# Side-chain choices for a minibinder against a PrcB C-terminal domain-containing protein

The most distinctive residue at this site is a phenylalanine, an aromatic ring set among largely polar neighbors on the target's strands. The target is a PrcB C-terminal domain-containing protein from Rhodobacterales, and the binder is a 91-residue helical minibinder.

Target sequence: MRQPKTLVRCLAVLSMLATTACNAQNHSGEDQSERKMSFSRPTDDCPVIESSHWVAKLTPASHDGPPPILFVSGDLTLPTPGYEVDLKIGKADRSAVPTVFVVISATPPDGMVAQVLDTQTVSMTANAPASRLRSVIVICGNTRLFEISDAMIVKDGD

Starting binder sequence: QSGFSKNIREAYEEMMAQIGKFKPSDFPPGFIEAVQKAFKDLGAIEDKMEKKGSVTEEEREEHSRAFNNLFKVASEHNRINWELEKKKAAQ

Predicted starting complex, target first:
């Protein structure tokens, strides 16, 4: 049974490495998607092979209003099925327009699982440290997976 | 299982605790149910994807709709809760 390929060839911004569908003899001349992405490989403290489709939204806030809420979502590719994945808001710097971390927690499966790649979509919501953010940095263990810049953060719907 | 990730479950509990400070009639008709449904829908699609182990385009679109709906409902709750807290402080 073939897994569907991610459609990464047309849009470099949204493209992530697809699961290789080729044999061990991958010499057919078709270039793998060659994208500029931060290198991330599985380690003891981060099993995430790749990530994609990161979205951040920040609720509106006024000077005389409640603290804003940060929403983050993204796709994660793990080495096997059965990982339990969660996102948590982490630290922010102390600037007026801070950078905030979002921390991935990935717990391996307890038992026998298929040895095939697994892609999940995960999300979080949390109180934001400020009404504007310089960026949201997604981290897993000691690895920075992605940076969601201020320009990419969606506010108040439009 | 609950259909909630740990973070989403904690966020739901916090928002319901905030709502619980006020009478149900302090909120627009159907609003509290909309909050509960928004969290439930997001949790359900995420749980389905986790058990399935893959993400189709249709599933990504379903997730995006649930995520956007939760954002809209939470934004509205944030505004309503702030107004209710202001009224309470003025009394």

All structures and effects on binding here are computed predictions, and none has been measured.

In the starting design, binder helix 3 lies across that phenylalanine, target Phe71, and reaches the target loop from Asp64 to Pro67. Helices 1 and 2 meet the target strand running from Thr119 to Thr125. Every substitution is in the binder, and each variant is compared with the reference, meaning the best design so far.

## 1. E46L

Predicted affinity falls sharply with E46L. In helix 2 of the reference, Glu46 rests against target Val122 and hydrogen-bonds to both the backbone and side chain of target Ser123. Leucine's side chain can make neither bond, which may explain why the variant has no reliable placement. The starting design remains the reference.

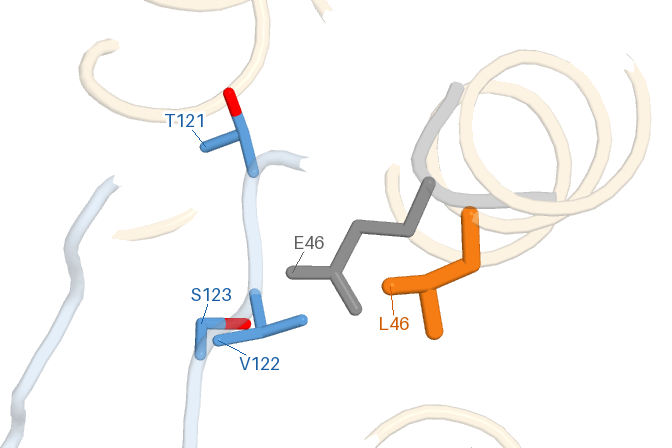
E46L laid onto the reference pose, with the old side chain gray, the new one orange, and target Thr121, Val122 and Ser123 blue. In every panel, a dashed line is a polar contact in that particular model; only those that persist from model to model count as bonds in the text.

## 2. L70H

Modeled here is L70H, which appears to leave binding about the same. Leu70 in helix 3 touches target Phe71, and histidine does too. Its flat ring seems an adequate partner for the aromatic side chain, but offers no advantage, so Leu70 stays.

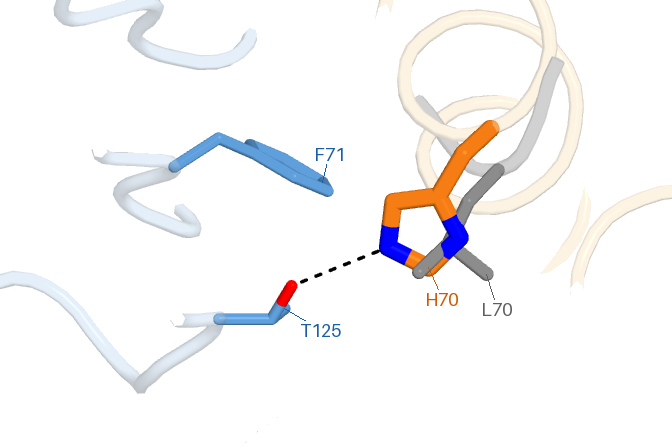
L70H with target Phe71 and Thr125.

## 3. H63L

The H63L variant is dropped, as it is predicted to bind far worse. His63 in helix 3 sits against target Thr121, whereas the leucine variant settles into no dependable pose. With threonine and serine hydroxyls nearby, this patch probably suits a polar ring better than a branched hydrocarbon.

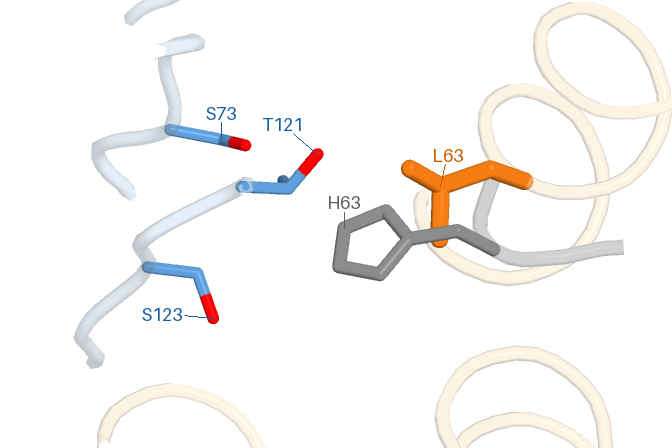
H63L with target Ser73, Thr121 and Ser123.

## 4. S75T

The S75T substitution reduces predicted affinity. Ser75 in helix 3 contacts target Thr59, while threonine meets target Pro60 instead and the binder shifts. The added methyl group may be hard to accommodate in the original arrangement. Ser75 is retained.

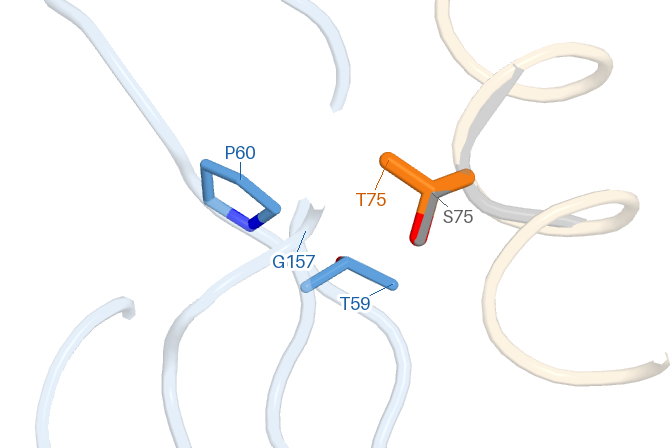
S75T with target Thr59, Pro60 and Gly157.

## 5. V55N

For V55N, computed affinity is down by a wide margin. Binder Val55, in the loop between helices 2 and 3, leans on target Thr119. With asparagine the binder's position becomes uncertain, perhaps because an amide cannot replace valine's nonpolar packing or support the same loop shape. Valine stays.

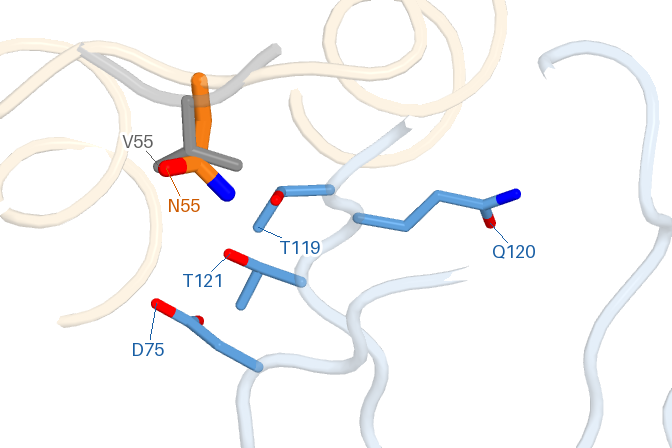
V55N laid onto the reference pose, with target Asp75, Thr119, Gln120 and Thr121.

## 6. E50N

When E50N is modeled, it appears to enhance binding. Glu50 in helix 2 lies against target Gln120. Asparagine preserves that contact and adds a hydrogen bond to the backbone of target Thr121. A shorter, neutral amide, able to donate as well as accept hydrogen bonds, plausibly suits this strand better than a carboxylate. This variant becomes the reference.

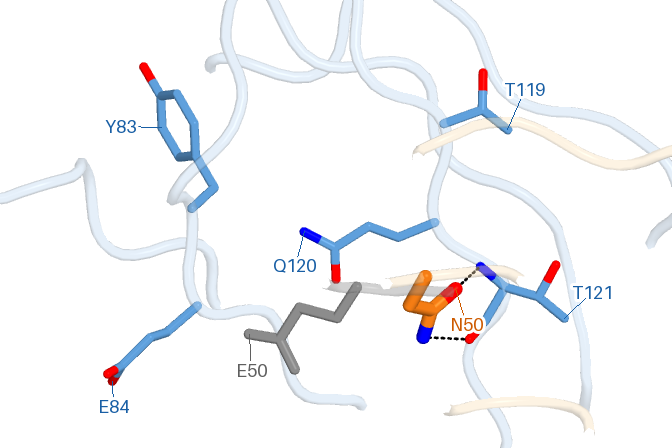
E50N with target Thr119, Gln120 and Thr121.

## 7. N78E

The N78E variant is set aside, with much weaker binding predicted. Asn78 in helix 3 touches target Pro66 and Ile69 and hydrogen-bonds to the backbone of target Pro67. Glutamate yields no trustworthy pose. Proline's backbone offers only an acceptor, its carbonyl oxygen, so the likely problem is exchanging a donor for a charged group that cannot donate.

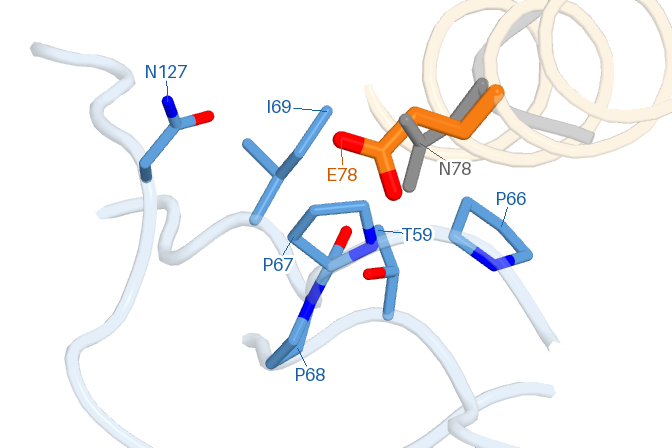
N78E laid onto the reference pose, with target Pro66, Pro67 and Ile69.

## 8. G53T

The G53T substitution is roughly neutral for predicted affinity. Gly53, in the loop after helix 2, makes a backbone-to-backbone hydrogen bond with target Thr119. Threonine has no lasting contact there, and the binder moves. In the new pose, binder Ser5 bonds to the backbone of target Ser123, the Asn7 backbone bonds to target Asp86, and Ile8 meets target Met124. These contacts may offset the loss. Gly53 stays.

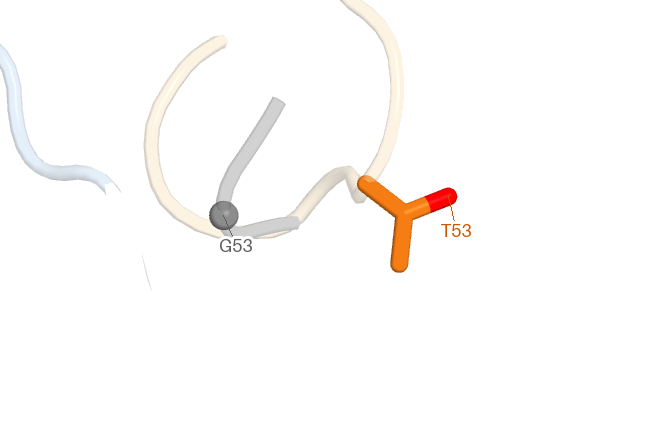
G53T, with the reference binder laid onto the new pose and no target residue close enough to draw.

## 9. M49I

With M49I, predicted affinity goes up. At this helix 2 position, both methionine and isoleucine contact target Thr121. The gains lie elsewhere: binder Ile8 meets target Met124, and binder His63 hydrogen-bonds to target Ser123. The more compact, less flexible isoleucine may help seat the helices, though its own contact does not explain the result. The reference now carries E50N and M49I.

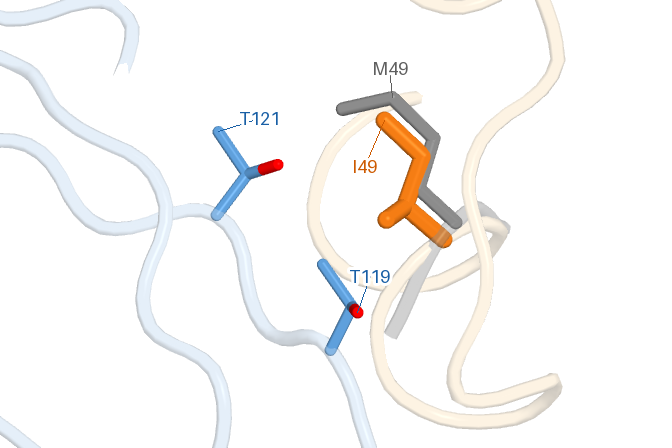
M49I with target Thr119 and Thr121.

## 10. F71D

As modeled, F71D appears to impair binding severely. The binder's own Phe71, in helix 3, nestles among target Lys57, Leu58, Thr59, Phe71, Asp156 and Gly157. The aspartate variant cannot be placed with confidence. It presumably leaves this broad surface unfilled while bringing a negative charge near target Asp156. Phenylalanine is retained.

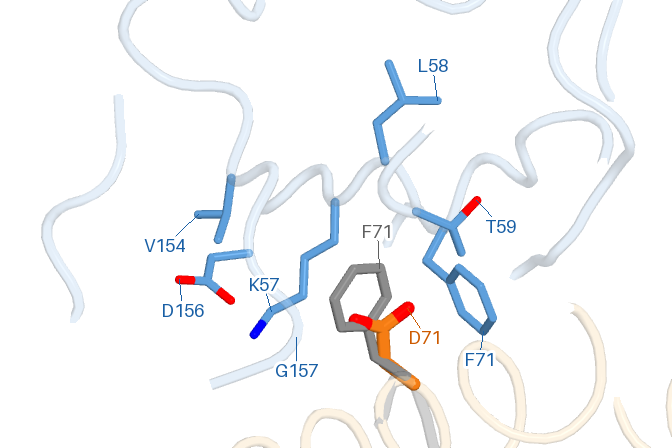
F71D laid onto the reference pose, with target Lys57, Leu58, Thr59, Phe71 and Asp156.

## 11. N7S

The N7S variant brings no clear gain or loss in predicted binding. Asn7 in helix 1 touches target Met124, bonds through its backbone to target Asp86, and bonds to the backbone of target Thr125. Serine keeps the first two contacts and trades the third for bonds to target Asp86 and the backbone of target Leu87. Binder Ser5 also bonds to Asp86. Extra hydrogen bonds need not help, since each competes with water. Asn7 stays.

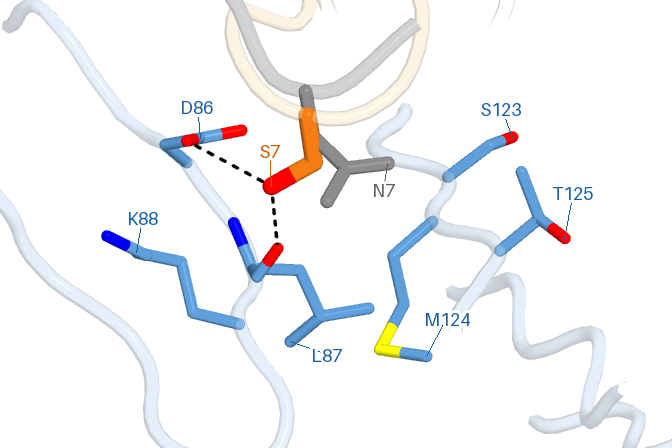
N7S with target Asp86, Leu87, Met124 and Thr125.

## 12. N50E

The N50E substitution greatly reduces predicted affinity. Restoring glutamate removes the amide that touches target Gln120 and bonds to the Thr121 backbone, and no convincing pose remains. This supports the reading of variant 6. The starting design does hold a pose with Glu50, so the penalty may depend on whether binder residue 49 is methionine or isoleucine. Asn50 is kept.

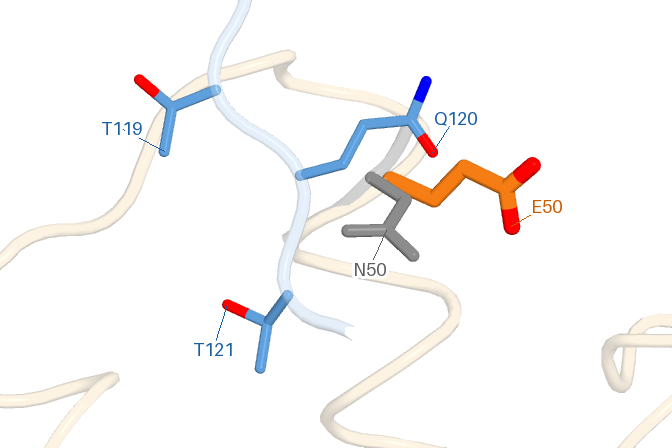
N50E laid onto the reference pose, with target Thr119, Gln120 and Thr121.

## 13. E61H

The modeled change is E61H, and binding appears essentially unaffected. Neither glutamate nor histidine at this helix 3 position makes a persistent contact with the target, which probably explains the indifference. The reference is unchanged.

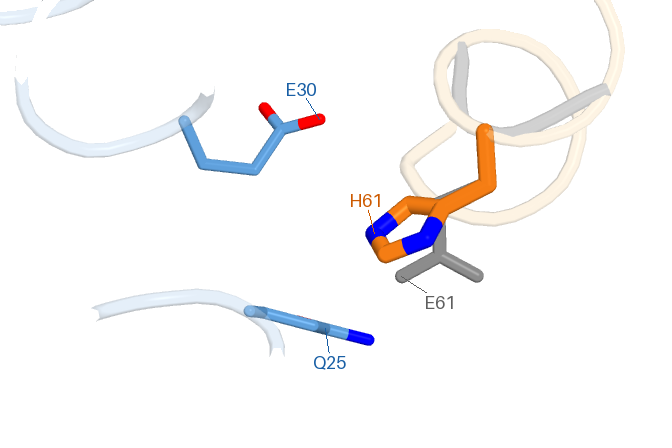
E61H, with the reference binder laid onto the new pose and target Gln25 and Glu30 drawn.

## 14. W82Y

The W82Y variant is predicted to bind about as well as the reference. Trp82, late in helix 3, covers the target loop from Asp64 to Pro67. Tyrosine loses the Pro67 contact but keeps the others and hydrogen-bonds to Asp64. Either aromatic side chain seems able to lie against this loop, and Trp82 stays.

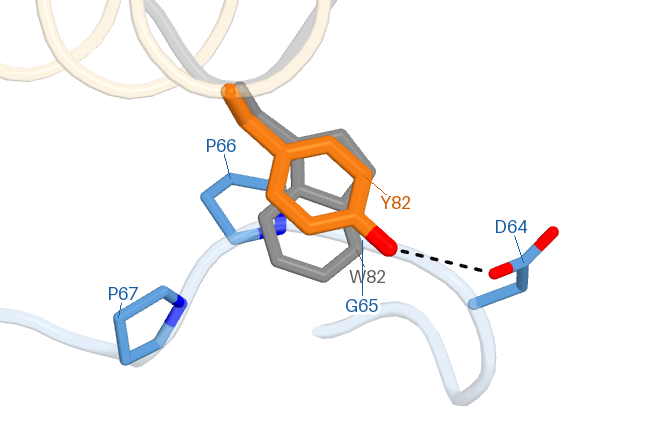
W82Y with target Asp64, Gly65, Pro66 and Pro67.

## 15. E46L

The E46L substitution, now made alongside Ile49 and Asn50, lowers predicted affinity. Glu46 hydrogen-bonds to target Ser123, whereas leucine rests on target Thr121. Binder Ile49 loses its own contact with Thr121, binder Phe67 parts from target Val55, and binder Phe71 from target Gly157. The penalty is milder than in variant 1, perhaps because the improved reference better withstands the loss of a polar contact. Glu46 is retained.

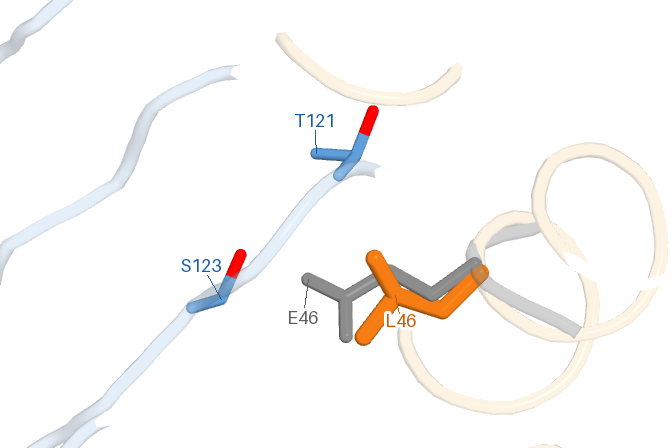
E46L, with the reference binder laid onto the new pose and target Thr121 and Ser123 drawn.

## What this target wants from a binder

The best design in the series combines M49I and E50N. It is predicted to bind far better than the starting design, and its interface is modeled with confidence.

Final binder sequence: QSGFSKNIREAYEEMMAQIGKFKPSDFPPGFIEAVQKAFKDLGAIEDKINKKGSVTEEEREEHSRAFNNLFKVASEHNRINWELEKKKAAQ

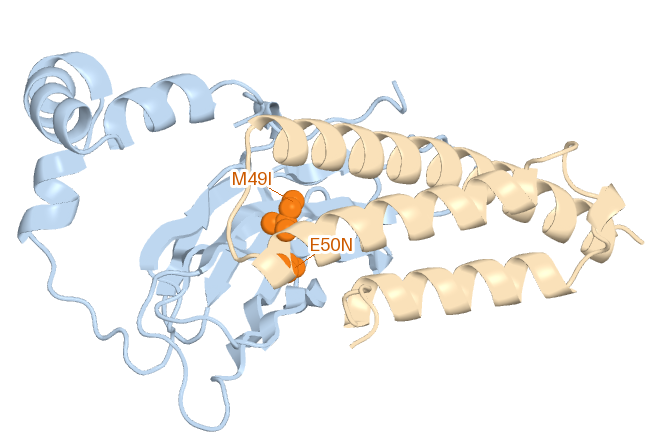
The whole final complex, with the target pale blue, the binder pale orange, and the M49I and E50N side chains as orange spheres.

Along the target strand from Thr119 to Ser123, the predictions favor well-placed polar groups on the binder: Asn50 for the Thr121 backbone, and Glu46 and His63 for Ser123. Beside them, they prefer isoleucine to methionine at position 49, and valine to asparagine at 55.

Around target Phe71, they favor broad nonpolar packing, notably from binder Phe71. Binder Phe67 also spans this surface, and binder Arg60 forms a salt bridge with target Asp75, but neither is varied here. At the target's proline-rich loop, the favored pairing is a hydrogen-bond donor, Asn78, with an aromatic residue at binder position 82, where tryptophan and tyrosine fare alike.

The substitutions tried at binder positions 7, 53, 61 and 70 make little computed difference. The predictions advise against leucine at 46 or 63, threonine at 75, and the acidic side chains tried at 50, 71 and 78.